# Mutating a nanobody against a RelE/ParE family toxin

The starting design was a 124-residue nanobody, modelled with its CDR2 and CDR3 loops lying across a helical surface of the target, a type II toxin-antitoxin system RelE/ParE family toxin from Bacteroidota. All structures and binding outcomes described here were computed, and none was measured.

Target sequence, possibly one domain of the protein: MARQIRYSVRASEEQEKLYEYLLVKFGEITVIETDQVIEKIKKQLTNMPFLGKTVKRKNWRLRYVIVKKKLKIYYRINKEYIEIASFRDVRMNPKTLNLKF

Starting nanobody: DVQLVESGGGLVQPGGSLRLSCAYSGSIDNIKIMDWYRQAPGKERELVAGILRQIRRKADSTNYADSVKGRFTISRDSAKNTVYLQMNSLKPEDTAVYYCNAIPLGQIPPEDYWGQGTQVTVSS

This is the structural model for those sequences.
């Protein structure tokens, strides 16, 4: 069957920070809508792990998808699971990513 | 399934204080947003205060309606699965039925859960 989703500690913290930001700036409806979009993407990734773009071609297992044109979701493909590695604003400098394989 | 039970309502004079409690039980692991709403007679239900549960960050995130900022405080006690609304400096316009609302995240479809409500009456 499809791989299960796991969160890194970093991704969990970043998602909580994202939701705090959305709550304060836009309210609960935006938090719920964003959560639904993220949950739908996570389900897609379990069925289609190669959906996202590679970060570097030599590191084919580290990928990202862009959600709502504003949010990058970085993830790693593992034999047993998909790890959500980071949530980042699309405008952040990719050189500060600092994700390890 | 989540069940919510409010308590702590009552009659209080202007300037007084009350503390509302909302105890939640059942499949609560995904409950991330807990809100207090109120509804006065003939009015629409309105958000009073909300709390976003943070597991990995330092503190929970809260928000308040402008009409209650500085007077009401939402908090939670994870050991007791309870959310509180401390209401200070109560005014007659705070008179309403207060409802607890719980919203899970991380699931499809979205759904929320409501308590039965507790009456707060602020009157001389």
């Amino acid at each position: 069957m499809a791989r299960q989703i796991r969160y890194s500690v970093r991704a969990s913290e970043e998602q909580e920070k994202l939701y705090e930001y959305l709550l304060v700036k836009f309210g609960e409806i935006t938090v719920i809508e964003t959560d639904q979009v993220i949950e739908k993407i996570k389900k897609q990734l379990t069925n289609m792990p190669f959906l996202g773009k590679t970060v570097k071609r030599k590191n084919w297992r580290l990928r990202y998808v862009i959600v709502k044109k504003k949010l990058k979701i970085y993830y790693r493909i593992n034999k047993e699971y998909i790890e959500i590695a980071s949530f980042r604003d699309v405008r952040m400098n990719p050189k500060t990513l600092n994700l390890k394989f | 399934d989540v069940q919510l039970v409010e308590s702590g309502g009552g009659l209080v004079q202007p300037g007084g204080s009350l503390r509302l409690s909302c105890a939640y039980s059942g499949s609560i692991d995904n409950i991330k947003i807990m809100d207090w709403y109120r509804q006065a007679p003939g009015k629409e239900r309105e958000l009073v205060a909300g709390i976003l549960r943070q597991i990995r960050r330092k503190a929970d995130s809260t928000n308040y309606a402008d009409s209650v900022k500085g007077r009401f405080t939402i908090s939670r006690d994870s050991a007791k699965n309870t959310v509180y609304l401390q209401m200070n400096s109560l005014k007659p316009e705070d008179t309403a039925v207060y409802y607890c609302n719980a919203i899970p995240l991380g699931q499809i479809p979205p759904e929320d859960y409501w308590g039965q409500g507790t009456q707060v009456t602020v009157s001389s």

Residues are numbered sequentially along each chain, without an antibody numbering scheme.

In CDR2, R56 lay against target V9, S12 and E13, R57 formed a salt bridge with target E20, and L52 rested on target Y19 and L23. In CDR3, I103 and L105 covered target I32, the backbone of G106 and Q107 hydrogen-bonded to target D35 and Q36, and I108 reached target E39 and K40. The nanobody's own D35, in CDR1, sat near the like-charged target E28.

Each mutant was made from the baseline, the best design up to that point, and compared with it. Mutations always refer to the nanobody.

## 1. L52I, Q107L and I108T

Together, L52I, Q107L and I108T were predicted to be strongly deleterious. The mutant could not be placed reliably on the target, so its contacts were unknown. Isoleucine branches closer to the backbone than leucine and may have fitted target Y19 and L23 less well, while threonine offered less hydrocarbon to target E39 and K40. Q107 had bonded through its backbone, which leucine could in principle also do.

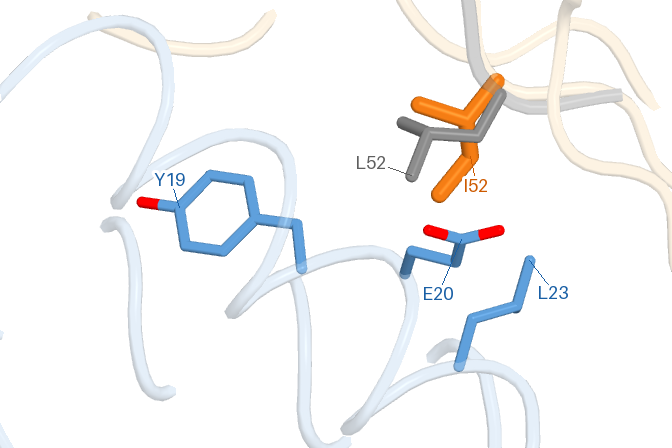
L52I beside target Y19, E20 and L23, with the old side chain gray, the new one orange and target residues blue. Only one of the repeated predictions is pictured each time, with dashes for its possible hydrogen bonds; only those that persist from model to model count as bonds in the text.

## 2. R56Y, I103T and L105K

Predicted affinity decreased sharply with R56Y, I103T and L105K, and no dependable binding pose emerged. Tyrosine replaced an arginine that had hydrogen-bonded to target S12. The two CDR3 mutations put polar groups where aliphatic side chains had covered target I32 and Y19, a plausible cost, although the three effects could not be separated.

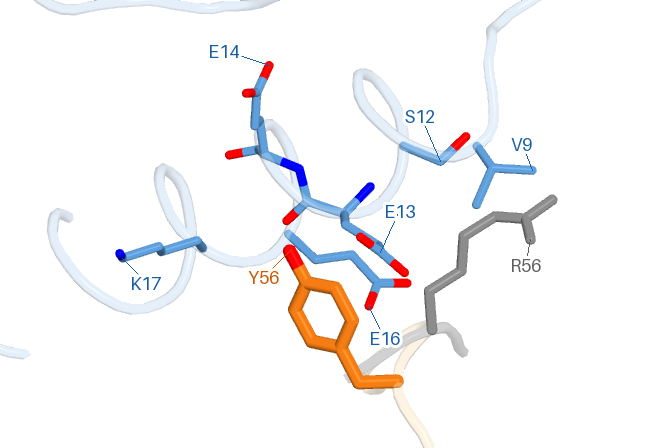
R56Y laid onto the earlier design's pose, with target V9, S12, E13, E14, E16 and K17.

## 3. R57L, I108Q and P109F

The combination of R57L, I108Q and P109F was computed to be unfavorable. L57 kept the backbone hydrogen bond to target E16 and still lay against E16 and K17, but could not pair with E20. In CDR3, Q108 lost the contacts with target E39 and K40, and F109 made no lasting contact where proline had grazed Q36. Both loops therefore gave something up, and new packing of R56 on target E16 apparently did not compensate.

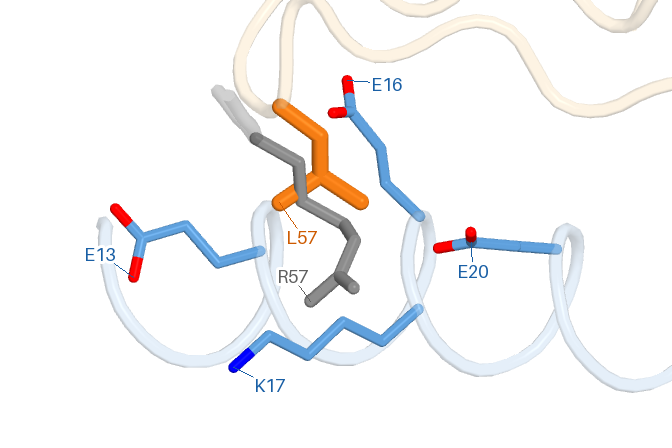
R57L with target E13, E16, K17 and E20.

## 4. R57I and L105V

R57I with L105V was predicted to be highly deleterious, and the modelled placement became uncertain. Isoleucine removed the charge that had paired with target E20. Valine, one carbon shorter than leucine, may not have spanned target Y19, I32 and D35.

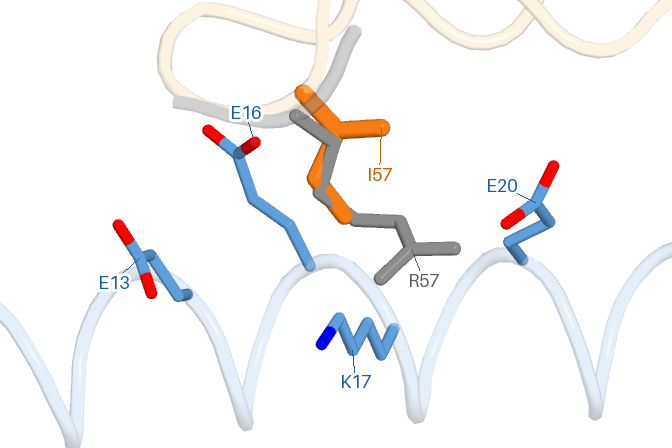
R57I with target E13, E16, K17 and E20.

## 5. L52Y, I103K and L105M

With L52Y, I103K and L105M, predicted affinity decreased. Locally the mutations looked reasonable: Y52 still rested on target Y19 and L23, K103 kept I32 and added a salt bridge to E28, and M105 traded I32 for V31. Elsewhere, however, R56 left target V9, and R57 lost both its packing and its backbone bond with target E16. The larger side chains may have shifted CDR2 at a cost greater than the new ion pair could repay.

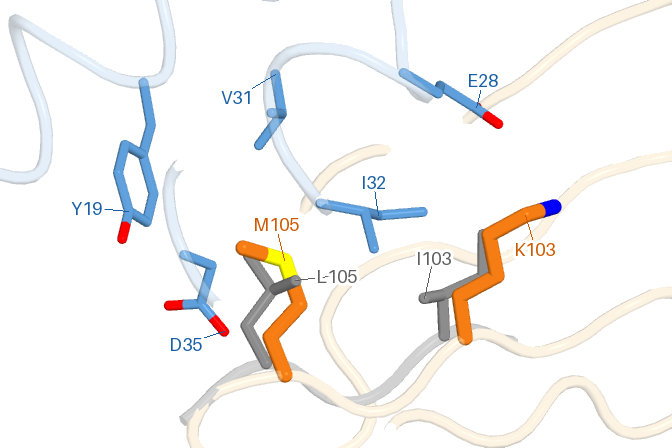
L105M and I103K with target Y19, E28, V31, I32 and D35.

## 6. D35S, I55V and G106E

The mutant carrying D35S, I55V and G106E was computed to be unfavorable. Serine replaced the repulsion from target E28 with a hydrogen bond, and nanobody Y37 bonded to E28 too. V55 and E106 kept their backbone bonds, while nanobody N63 took over from L52 against target L23. These contacts did not clearly explain the loss. One possibility was that E106 brought a carboxylate too near target D35 and E39.

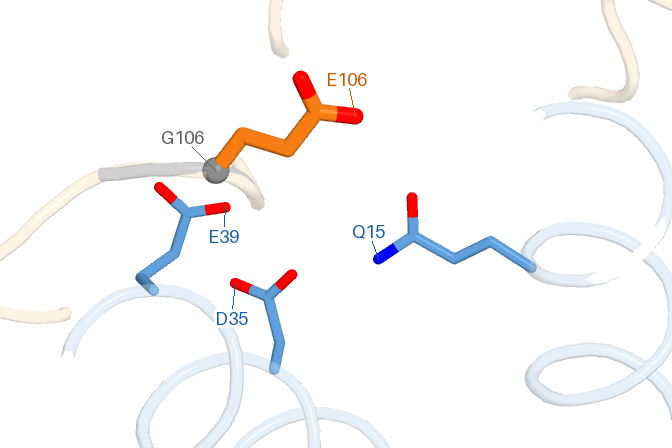
G106E with target Q15, D35 and E39.

## 7. R56Y and I108L

R56Y paired with I108L was predicted to be beneficial. Y56 gave up the hydrogen bond to target S12 and the contact with V9, but lay along S12, E13 and E16 and kept the backbone bond to E16. A flat ring can cover the aliphatic stems of glutamates, which may have suited this surface. L108 added target Q36 to its contacts with E39 and K40.

Neither mutation could be credited alone, but R56Y was evidently tolerated, pointing to I103T and L105K as the likelier problem in mutant 2. This mutant became the baseline.

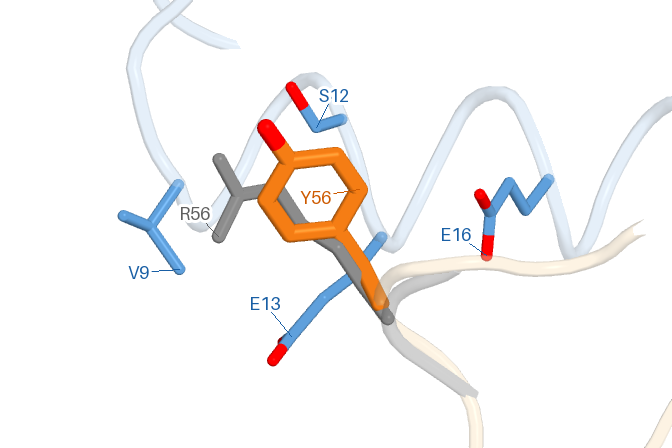
R56Y with target V9, S12, E13 and E16.

## 8. L105S, G106I and L108F

A large decrease in predicted affinity followed L105S, G106I and L108F, with no trustworthy pose to inspect. Serine removed most of the side chain that had touched target Y19 and D35. Isoleucine added bulk where a glycine backbone had bonded to target D35, and phenylalanine enlarged the residue facing Q36, E39 and K40. Lost packing and crowding were both possible causes.

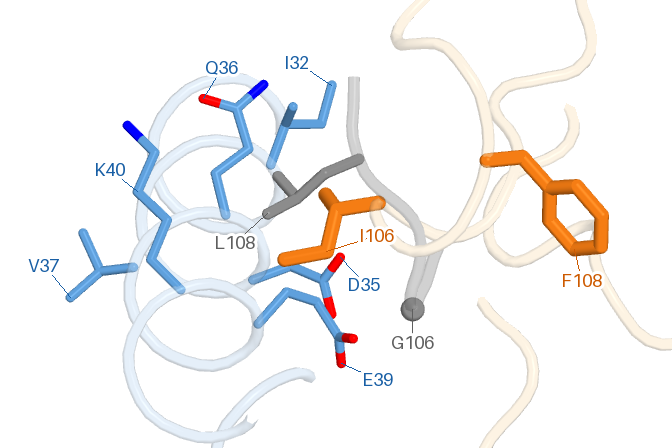
G106I and L108F laid onto the earlier design's pose, with target I32, D35, Q36, V37, E39 and K40.

## 9. Q54E and I103P

Q54E and I103P were computed to be very unfavorable, and the nanobody had no well-defined placement. Q54 had rested on target E16, so glutamate would have set two negative charges side by side. Proline removed the isoleucine that had by then been touching target E28 and I32, and may also have distorted the base of CDR3.

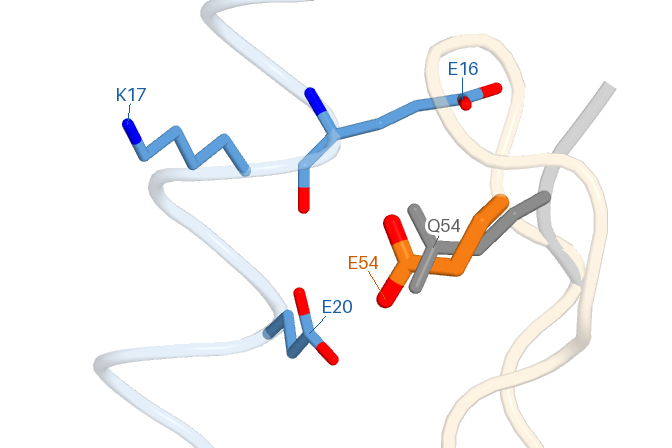
Q54E laid onto the earlier design's pose, with target E16, K17 and E20.

## 10. Q54N, P110Y and D112S

Predicted affinity increased with Q54N, P110Y and D112S. The shorter amide of N54 stayed against target E16, and Y56 picked up target V9. Proline 110 had touched only target Q36, whereas tyrosine also reached I32, extending coverage of the hydrophobic patch. Position 112 made no persistent contact before or after, although removing its negative charge may have helped near an acidic surface. All three mutations were carried into the new baseline.

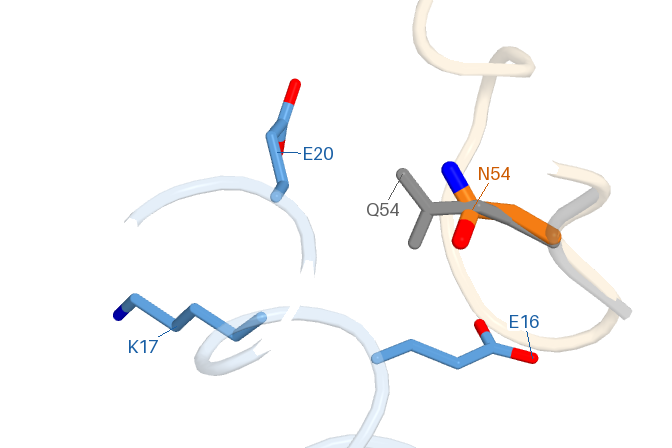
Q54N with target E16, K17 and E20.

## 11. I33Y, N54R and R57K

The set I33Y, N54R and R57K was predicted to be severely deleterious, and yielded no reliable complex. Positive residues near target E16 and E20 looked suitable by charge alone. However, arginine was much larger than N54, and lysine lacked the reach and the branched hydrogen-bonding group of R57. Tyrosine also added bulk where I33 had met target E28. Shape may have mattered more than charge here.

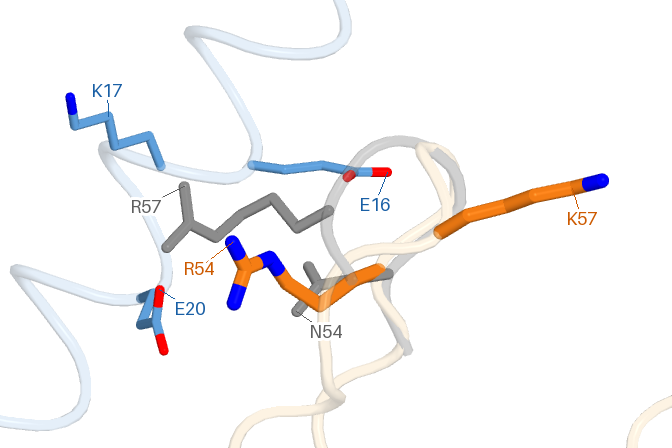
R57K and N54R laid onto the earlier design's pose, with target E16, K17 and E20.

## 12. R57A and L105M

Predicted affinity decreased greatly for R57A with L105M, and the pose was left unresolved. Alanine could neither pair with target E20 nor offer a long stem to E16 and K17. Methionine at 105 had been compatible with a bound pose in mutant 5, which made the truncated arginine the stronger suspect.

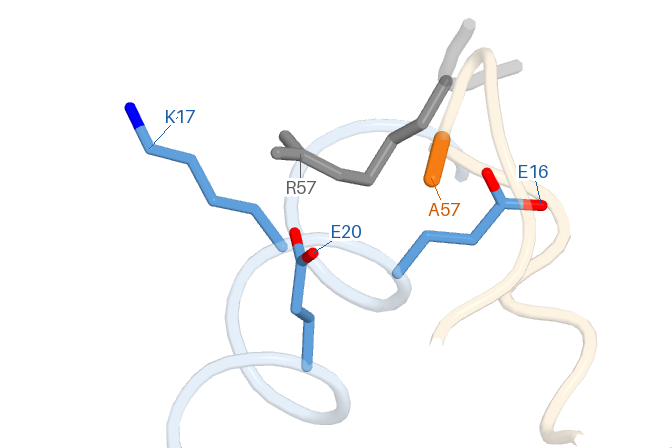
R57A laid onto the earlier design's pose, with target E16, K17 and E20.

## 13. Y56G and I103T

Y56G combined with I103T was computed to be strongly unfavorable. No convincing pose remained. Glycine removed the ring covering target V9, S12, E13 and E16, while threonine reduced the hydrophobic surface available to target I32, so both loops probably lost packing.

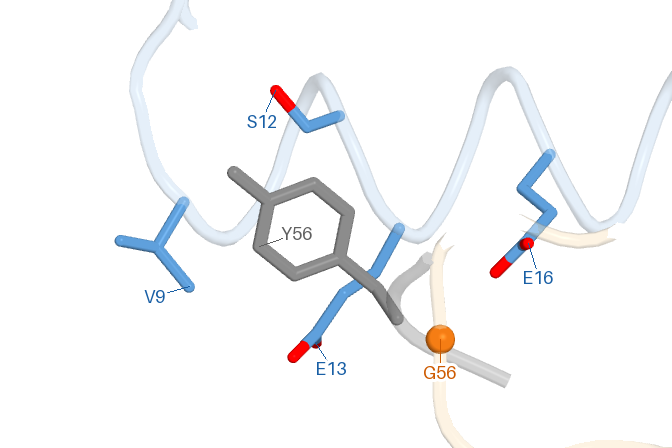
Y56G with target V9, S12, E13 and E16.

## 14. R57Y and L105I

R57Y and L105I were predicted to be markedly deleterious, although many contacts survived. Y57 lay along target E16, K17 and E20, with a hydrogen bond to E20 in place of the salt bridge. I105 touched the same target residues as leucine, Y19 and D35. Y110 gained a hydrogen bond to target D35, while Y56 lost V9. The missing ion pair may have contributed, but the contacts did not account for so large a drop.

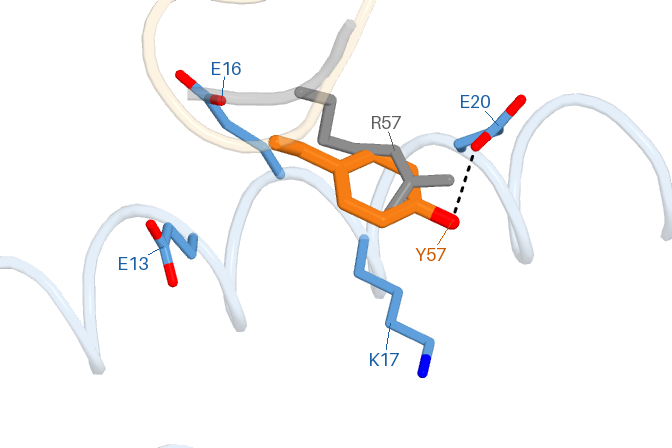
R57Y with target E13, E16, K17 and E20.

## 15. Y56E and Y110N

Introducing Y56E and Y110N decreased predicted affinity. E56 retained the backbone bond to target E16, but lost V9 and placed a negative charge beside E13 and E16. N110 touched target Q36 without reaching I32. Each mutation thus removed a hydrophobic contact, consistent with a useful role for the two rings.

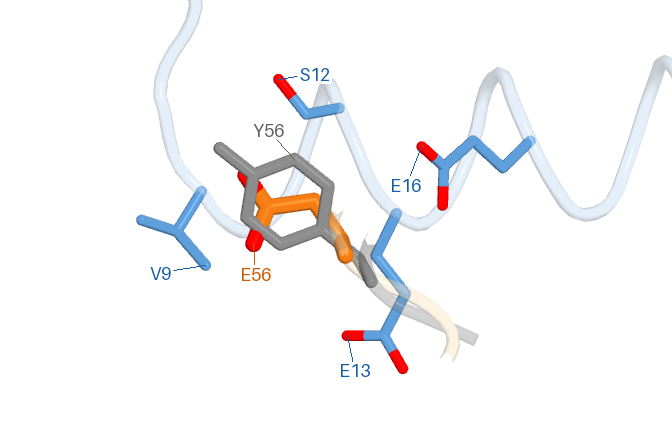
Y56E with target V9, S12, E13 and E16.

## 16. P104K and L108I

P104K together with L108I was computed to be favorable. K104 made no steady contact with the target, and I108, the original residue, kept target E39 and K40 but let go of Q36. The gains appeared elsewhere: nanobody K32 formed a salt bridge with target E16, and the backbones of Q107 and Y110 bonded to target Q36, although L105 left Y19.

Replacing the proline may have let CDR3 settle differently, and the added positive charge may have suited the acidic site. This mutant became the baseline.

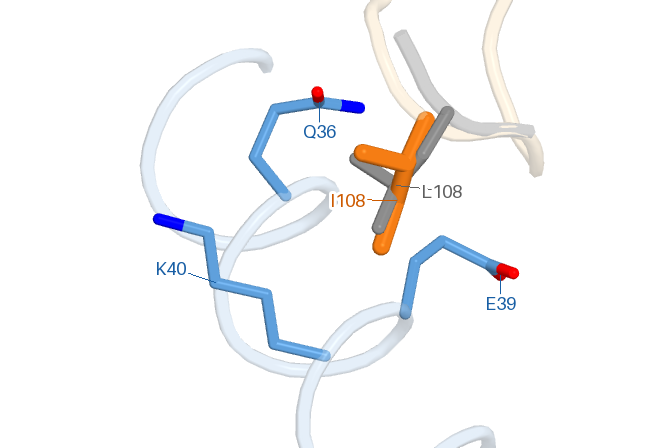
L108I with target Q36, E39 and K40.

## 17. N54L, R57S and P109E

The mutations N54L, R57S and P109E were predicted to be deleterious. S57 only grazed target E16, losing the backbone bond and the E20 salt bridge. Nanobody K32 and S61 also lost their bonds to target E16 and E20, and Y56 left V9. L54 added packing on target E20, I108 reached K43, and E109, like proline, scarcely met Q36. The small packing gains apparently could not replace the polar network around the two glutamates.

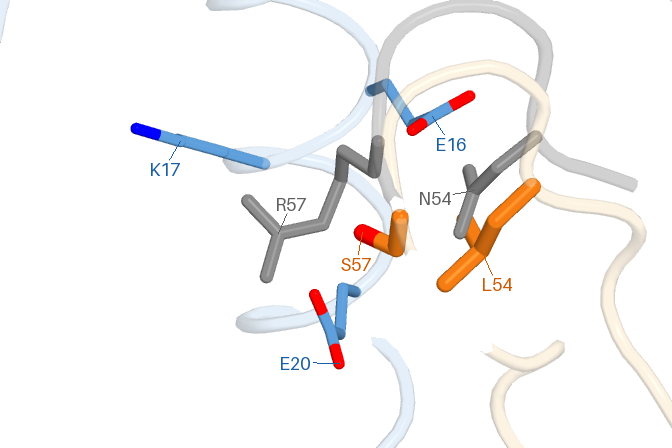
R57S and N54L with target E16, K17 and E20.

## 18. I108F and Y110H

I108F with Y110H was predicted to be neutral. F108 exchanged target E39 for Q36 and kept K40. H110 reproduced the tyrosine's packing on target I32 and Q36 and its backbone bond, suggesting that a smaller ring could serve. The tolerance of phenylalanine also pointed toward L105S and G106I as the likelier problem in mutant 8. The baseline was unchanged.

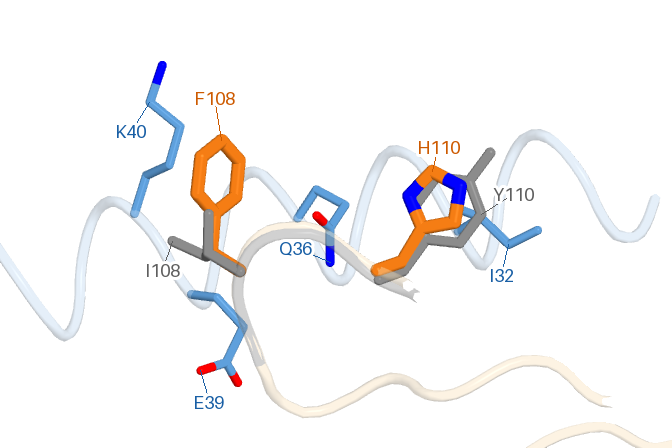
I108F and Y110H with target I32, Q36, E39 and K40.

## The final design and what the target favors

The best design was mutant 16, which carried Q54N, R56Y, P104K, P110Y and D112S, with position 108 back at isoleucine. Its interface was modelled with confidence, and its predicted affinity was far higher than that of the starting design.

Final nanobody: DVQLVESGGGLVQPGGSLRLSCAYSGSIDNIKIMDWYRQAPGKERELVAGILRNIYRKADSTNYADSVKGRFTISRDSAKNTVYLQMNSLKPEDTAVYYCNAIKLGQIPYESYWGQGTQVTVSS

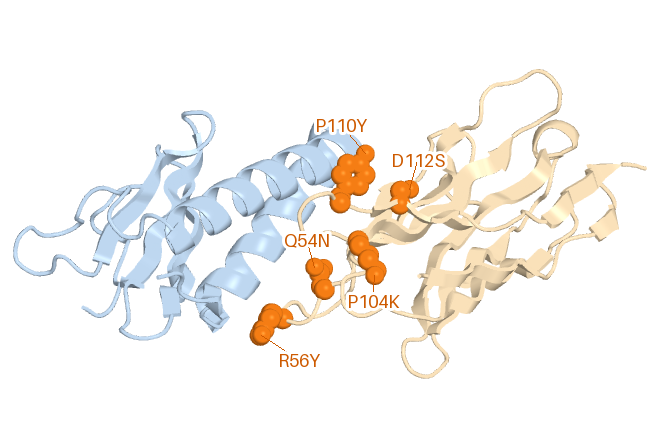
The whole final complex, with the target pale blue, the nanobody pale orange and side chains that differ from the start as orange spheres.

Because every mutant combined mutations, the preferences at single positions remained inferences. Around target E16 and E20, the predictions favored arginine at nanobody position 57, supported by K32, S61 and the backbone of CDR2. Every mutant that replaced R57 fared worse, even with lysine. They also favored a tyrosine at 56 to cover target V9 through E16, a neutral amide at 54, and leucine at 52 against target Y19 and L23.

Around target I32, the predictions favored keeping I103 and L105 and adding an aromatic ring at 110. Glycine at 106 preserved the close backbone approach to target D35. Position 108 accepted isoleucine, leucine or phenylalanine near target K40, whereas its polar replacements appeared only in poorer mutants. Lysine at 104 and serine at 112 accompanied gains without contacting the target steadily.

The predictions argued against acidic residues at 54, 56 or 106, next to the target's own carboxylates, and against shrinking the side chains at 56, 57, 103 or 105 or making 103 and 105 polar. Added positive charge was not enough by itself: the favored designs kept the E20 salt bridge and the hydrophobic cover on target I32 together.